# Minibinder design against a bacterial conjugative transposon protein

Target sequence: MELKFVIPNMEKTFGNLEFAGEDKVVQRRINGQLTVLSRSYNLYSDVQRADDIVVVLPVEAGEKHFGFEERVKLVNPRITAEGYKIGTRGFTNYLLHADDMVKE

Starting binder: DNSLKQQFTVPLSDGELMVFNIPEEVVSEELLKLFEEARNAKDPEKEAFKIREKIKKLAKHGFMIFVASVKGANQ

Here is the predicted structure of the unmutated complex.
Amino acid sequence: MELKFVIPNMEKTFGNLEFAGEDKVVQRRINGQLTVLSRSYNLYSDVQRADDIVVVLPVEAGEKHFGFEERVKLVNPRITAEGYKIGTRGFTNYLLHADDMVKE
Amino acid sequence: DNSLKQQFTVPLSDGELMVFNIPEEVVSEELLKLFEEARNAKDPEKEAFKIREKIKKLAKHGFMIFVASVKGANQ
């Protein structure tokens, strides 16, 4: 399994980021216990206003609670590429990941 | 619902490029011409940012546009 990622230029890509709420929590039942695998959050960018900017954080980052539109920054952000097909055509989906998200 | 996406790139500065992953429904002959003109412009970075703003107006969601260093670009 090969995972490719790129290190984005955060200033040119997103500028300033703001917290826009919790997106989802990925969970799996392991040995009869519900275990959190990752958490994702919605973000607003002042230079790229897209409704679906989502960052995925690992469970080690913990649960994040910020005010709506509170300024935040990402620790070690990276963009991963995920391939998929529709019919015979191949496509790439890009996902934003980081080690942590903290108040700016 | 997974919309079809197409990828376009514009080289910016030494070692950087802007990647546009945008819904196929937004791609037009006009947009394709803008990408080609940006790649051949005196200031490709300025033109790439203009294209980004245009795409933000054309598409409400489902796009990802980022700037990154091109590492491992080999022949």
């Amino acid at each position: 399994m090969e995972l490719k990622f790129v290190i984005p230029n955060m200033e040119k890509t997103f500028g300033n980021l703001e917290f826009a709420g919790e997106d989802k929590v990925v969970q799996r039942r392991i040995n009869g216990q519900l275990t959190v695998l990752s958490r994702s959050y919605n973000l607003y960018s002042d230079v790229q206003r897209a409704d679906d900017i989502v960052v995925v954080l690992p469970v080690e980052a913990g649960e994040k609670h910020f005010g709506f539109e509170e300024r935040v920054k990402l620790v070690n952000p990276r963009i991963t590429a995920e391939g998929y097909k529709i019919g015979t055509r191949g496509f790439t989906n890009y996902l934003l990941h980081a080690d942590d998200m903290v108040k700016e | 619902d997974n919309s079809l996406k197409q990828q376009f790139t514009v080289p910016l500065s030494d070692g950087e490029l802007m990647v546009f992953n945008i819904p196929e429904e937004v791609v037009s002959e006009e947009l394709l011409k803008l990408f080609e003109e940006a790649r051949n412009a005196k200031d490709p970075e300025k033109e790439a940012f203009k294209i980004r703003e245009k795409i933000k107006k054309l598409a409400k969601h489902g796009f990802m546009i980022f700037v990154a260093s091109v590492k491992g670009a080999n022949q």

All structures and outcomes below were inferred from computational predictions, and none was measured.

## Ile16 and Ile66

The first variant put isoleucine in place of both Glu16 and Phe66, two binder strand residues. Glu16 had hydrogen-bonded to target Asn9 and formed a salt bridge with Lys12, while Phe66 lay against target Ile79 and Tyr94. Predicted binding was greatly reduced relative to the starting design, which remained the reference (the best design so far). The variant could not be placed reliably; losing the charge, the ring or both may have been responsible.

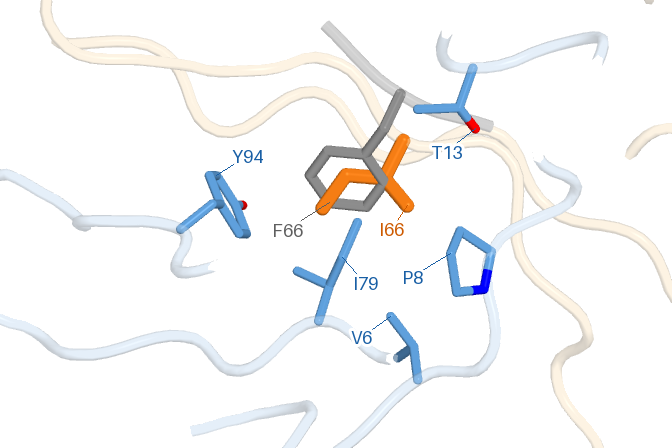
Isoleucine (orange) in place of binder Phe66 (gray), with target residues including Ile79 and Tyr94 in blue. Here and below, any dashes link polar atoms that lie close in one sampled model; the discussion ignores those that don't recur across predictions.

## Gln16 and Glu66

The same contacts were altered by glutamine in place of Glu16 and glutamate in place of Phe66. Again the modelled interface deteriorated sharply, leaving no dependable pose. A carboxylate probably suited the nonpolar surface around target Ile79 poorly, and glutamine could not retain the salt bridge.

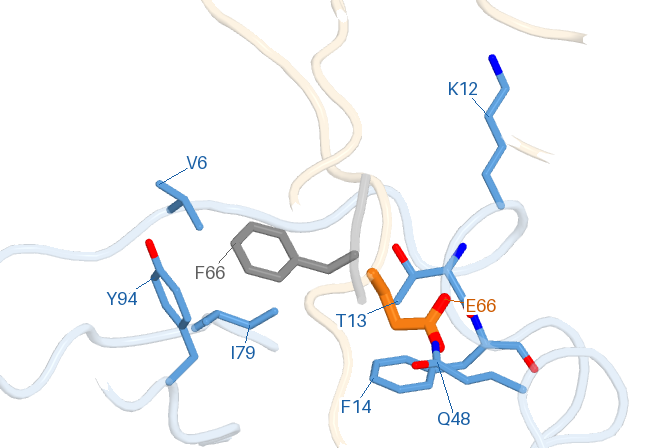
Glutamate in place of Phe66, overlaid on the reference pose beside target Phe14, Ile79 and Tyr94.

## Ile3 and Thr66

Isoleucine in place of Ser3, whose backbone bonded to target Tyr84, accompanied threonine in place of Phe66. The pair was predicted to be deleterious. The binder shifted, Ile3 made no stable contact, and Thr66 met target Pro8, Thr13 and Ile79. Threonine may have been too small to reach target Tyr94 as well.

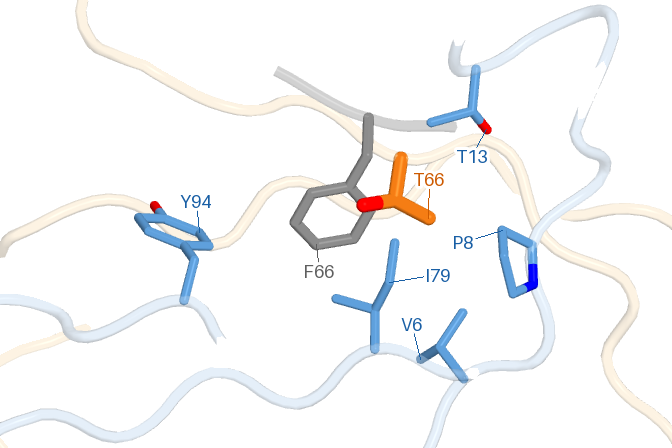
Threonine in place of Phe66, with target Pro8, Thr13, Ile79 and Tyr94.

## Lys62 and His66

This variant had histidine in place of Phe66 and lysine in place of Gly62, a loop residue whose backbone bonded to target Asp52. It was expected to be a weaker binder. Its placement was uncertain, but histidine may have been too polar, or the loop may have needed glycine's flexibility.

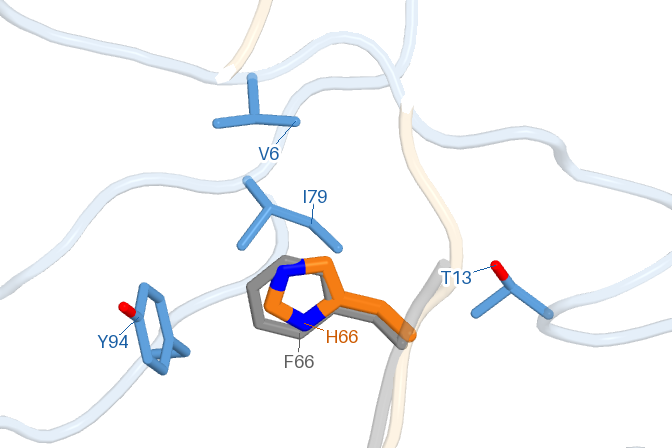
Histidine in place of Phe66, with target Ile79 and Tyr94.

## Val51 and Val65

Valine went in place of both Ile51, a helix residue without stable target contacts, and Ile65, whose backbone bonded to target Gln48. Predicted binding was essentially unchanged, and the reference was kept. Val65 preserved the bond, as expected of a main-chain interaction, although binder Arg52 lost its bond to target Lys12.

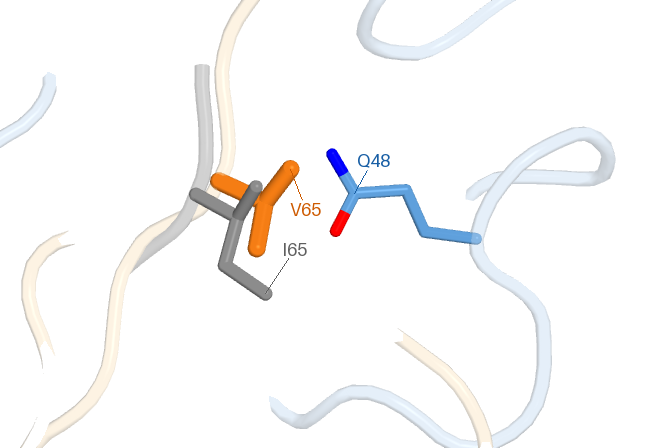
Valine in place of Ile65, with target Gln48.

## Trp49, Asn56 and Gln66

Tryptophan in place of Phe49 and asparagine in place of Lys56 joined glutamine in place of Phe66. From the binder's second helix, Phe49 had grazed target Lys12, while Lys56 bonded to the target's Val47 backbone and rested on Gln48. The combination was predicted to be strongly deleterious. No trustworthy pose emerged to explain why, though the phenyl ring at 66 was missing once more.

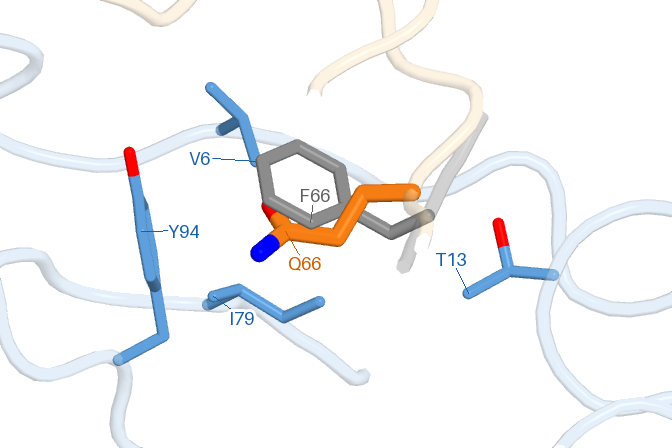
Glutamine in place of Phe66, with target Ile79 and Tyr94.

## Thr16, Ala65 and Arg69

Next came threonine in place of Glu16, alanine in place of Ile65 and arginine in place of Ser69, which had brushed target Ile7. The modelled interface deteriorated. Ala65 and Arg69 kept their predecessors' contacts, but Thr16 engaged neither Asn9 nor Lys12 of the target. That loss was the likeliest cause, even though binder Asp14 gained a salt bridge to Lys12.

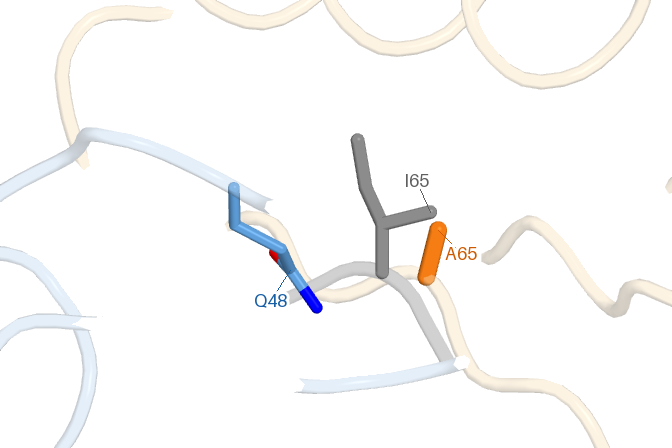
Alanine in place of Ile65, with target Gln48.

## Thr16, Tyr60 and Thr67

Threonine in place of both Glu16 and Val67 was combined with tyrosine in place of Lys60, which had no lasting target contact. Val67 had packed against target Asn9 and Lys12, with backbone bonds to Asn9 and Thr13. Predicted binding was much reduced. The pose was unreliable, perhaps because two partners of target Asn9 and Lys12 changed together.

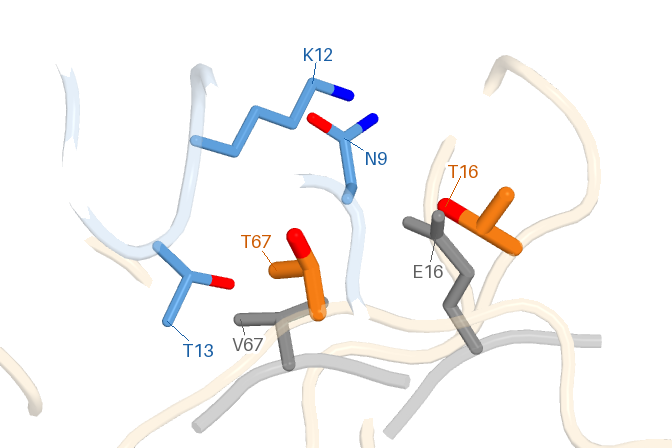
Threonine in place of Val67 and Glu16, with target Asn9, Lys12 and Thr13.

## Met16 and Lys45

Methionine in place of Glu16 and lysine in place of helix residue Glu45 changed both salt-bridge partners of target Lys12. A far weaker binder was expected. No pose was convincing, plausibly because Lys12 now faced a like charge with neither glutamate to attract it.

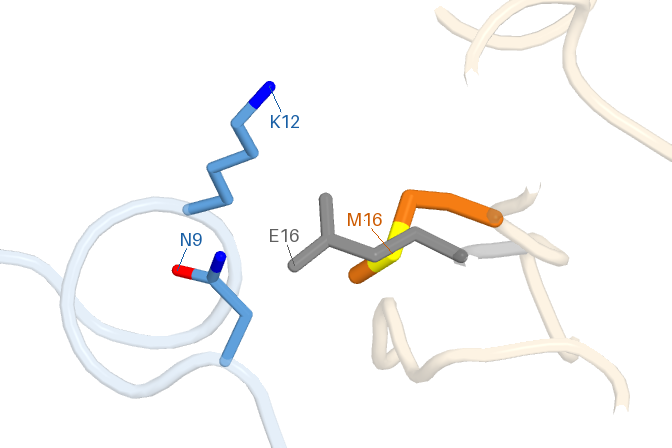
Methionine in place of Glu16, with target Asn9 and Lys12.

## Phe64 and Glu70

In the binder's loops, phenylalanine went in place of Met64, which lay against target Tyr94, and glutamate in place of Val70, which had no stable contact. The modelled interface improved, and this variant became the reference. Phe64 reached target Ile79 as well as Tyr94, while Glu70 remained unengaged. The ring probably covered this hydrophobic patch more fully, although neither substitution was tested alone.

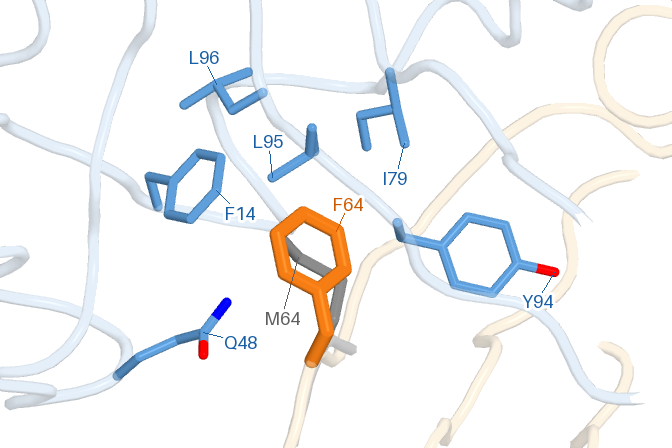
Phenylalanine in place of Met64, with target Phe14, Ile79, Tyr94, Leu95 and Leu96.

## Glu5, His16 and Ala60

Glutamate in place of Lys5, which had skimmed target Tyr84 and Phe91, came with histidine in place of the salt-bridging Glu16 and alanine in place of the unengaged Lys60. Predicted binding was reduced. Glu5 bonded to the target's Thr92 backbone, and Ala60 grazed target Asp52. His16 still bonded to target Asn9 but only packed against Lys12, suggesting that hydrogen bonding could not replace the negative charge.

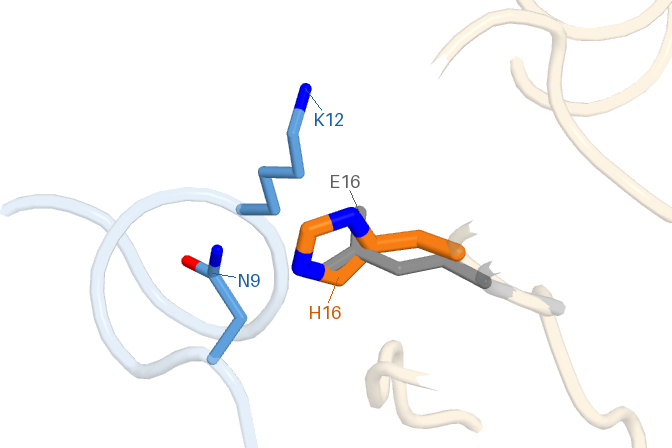
Histidine in place of Glu16, with target Asn9 and Lys12.

## Tyr52, Lys61 and Tyr66

This variant carried tyrosine in place of Arg52, lysine in place of His61 and tyrosine in place of Phe66. In the reference, helix residue Arg52 rested on target Gln48, His61 had no stable contact, and Phe66 lay against target Ile79 and Tyr94. Predicted binding was greatly improved, and all three were carried forward.

In a shifted pose, Tyr52 packed against target Gln48 and Ala50 and bonded to the Arg49 and Ala50 backbones, a role suited to a ring bearing a hydroxyl. Lys61 formed a salt bridge with target Asp23, bonded to Asn42 and Asp51, and lay along Asp52 and Val54. Tyr66 sat against target Val6 and Ile79, and the binder's N-terminal contacts rearranged. The added interactions at 52 and 61 probably helped, but individual contributions could not be separated.

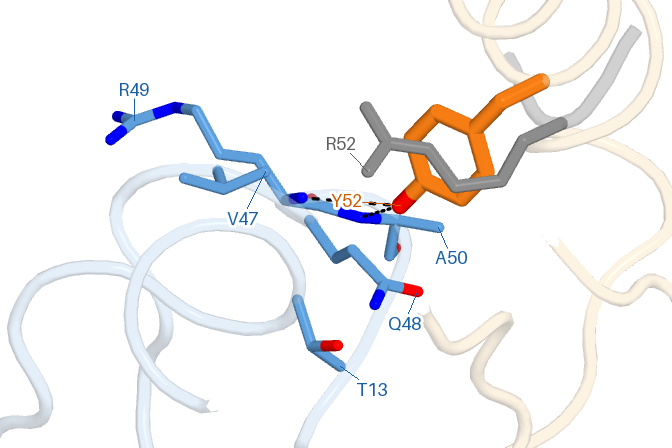
Tyrosine in place of Arg52, with target Gln48, Arg49 and Ala50.

## Tyr63, Asp72 and Leu73

The loops received tyrosine in place of Phe63, aspartate in place of Gly72 and leucine in place of Ala73. Gly72 had paired backbone to backbone with target Ile7; Phe63 had lightly touched target Ile53, and Ala73 target Phe5 and Val6. The modelled interface deteriorated markedly. Tyr63 bonded to target Asp51 and Leu73 met target Val6, but Asp72 lost the backbone pairing, which may require glycine's conformational freedom.

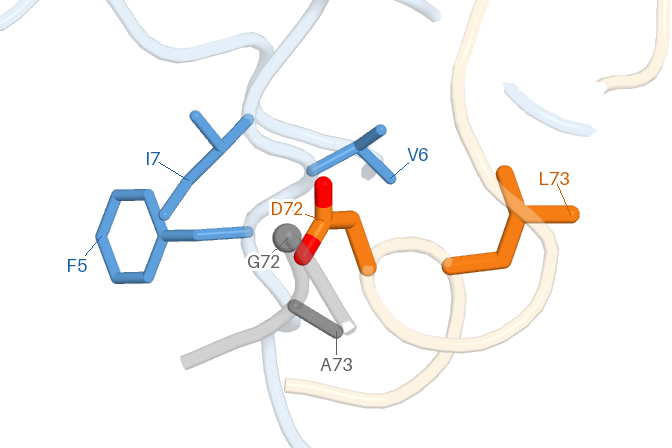
Aspartate in place of Gly72 and leucine in place of Ala73, with target Phe5, Val6 and Ile7.

## Ser2 and Glu72

Serine in place of Asn2, which bonded to target Tyr84 and rested on Phe91, was paired with glutamate in place of Gly72. This was expected to be a weaker binder. Ser2 held neither contact, and Glu72 still bonded to target Ile7 but without the main-chain pairing. Either loss could have mattered.

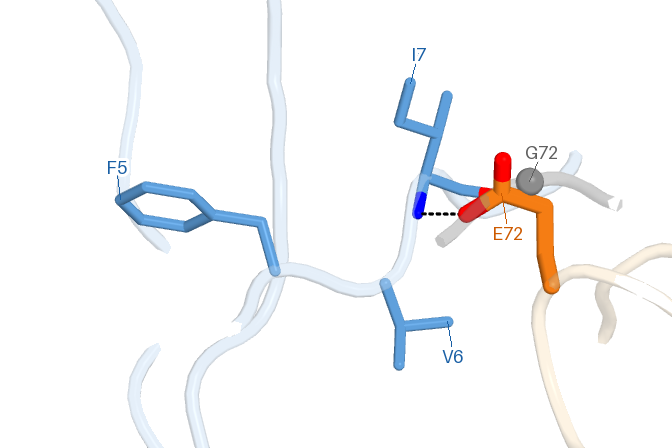
Glutamate in place of Gly72, with target Phe5, Val6 and Ile7.

## Arg52, Phe66 and Leu73

Arginine in place of Tyr52 and phenylalanine in place of Tyr66 restored two starting residues, alongside leucine in place of Ala73. The tyrosines had engaged the target's Gln48 to Ala50 loop and its Val6 and Ile79, respectively. The set was predicted to be strongly deleterious. The pose shifted, Arg52 made only glancing contacts, Phe66 returned to target Tyr94, and Leu73 met target Val6. Lys61 thus seemed insufficient without the tyrosines, although Leu73 confounded the comparison.

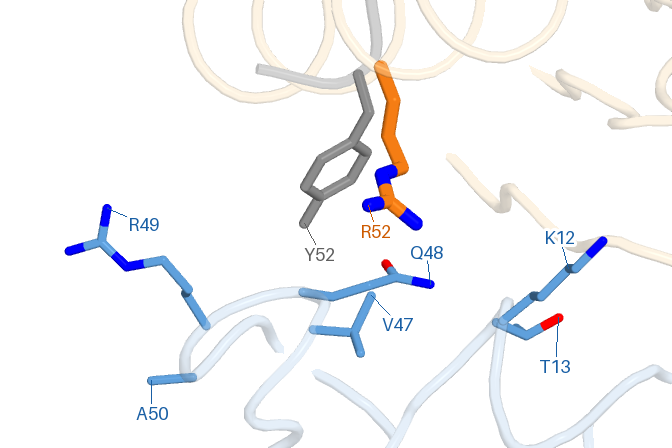
Arginine in place of Tyr52, with target Lys12, Thr13 and Val47 to Ala50.

## Glu6 and Tyr63

Glutamate in place of Gln6, a strand residue without stable contacts, accompanied tyrosine in place of Phe63, which had brushed target Ile53. Predicted binding was sharply reduced. Glu6 stayed unengaged, and Tyr63 again bonded to target Asp51. Both Tyr63 variants lost the links from binder Lys5 to target Thr92 and binder Asp14 to target Lys12, so the new bond may have come at the expense of contacts elsewhere.

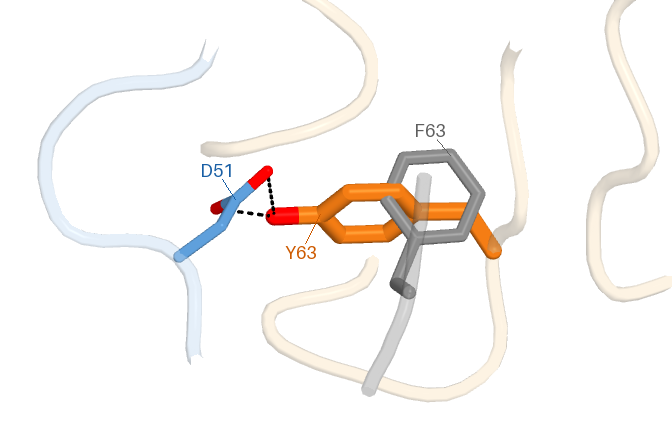
Tyrosine in place of Phe63 beside target Asp51, with the reference binder overlaid on the variant's pose.

## The best design and what the target favors

The best design carried Tyr52, Lys61, Phe64, Tyr66 and Glu70. Its interface was modelled with confidence, and predicted binding was greatly improved over the start.

Final binder: DNSLKQQFTVPLSDGELMVFNIPEEVVSEELLKLFEEARNAKDPEKEAFKIYEKIKKLAKKGFFIYVASEKGANQ

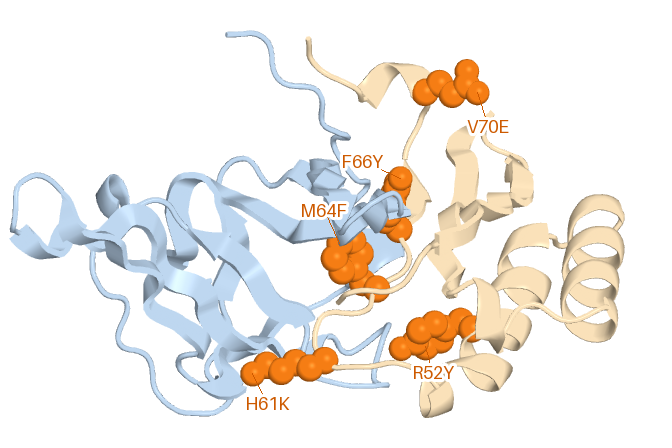
The final complex, with the target pale blue, the binder pale orange and side chains that differ from the start as orange spheres.

The predictions favored aromatic binder residues on the target's hydrophobic patch: Phe64 against Phe14, Ile79 and Tyr94 to Leu96, and Tyr66 against Val6 and Ile79. They also favored tyrosine at 52 along the target's Gln48 to Ala50 loop, lysine at 61 near target Asp23, and acidic residues at 14, 16 and 45 around target Lys12. Backbone bonds from binder Gly62, Ile65, Val67, Gly72 and Asn74 supported these side chains, and valine appeared tolerable at 65.

The predictions disfavored every variant that replaced Glu16 or Gly72, put tyrosine at 63, or had anything but phenylalanine or tyrosine at 66. Because substitutions always came in groups, each of these preferences remains an inference.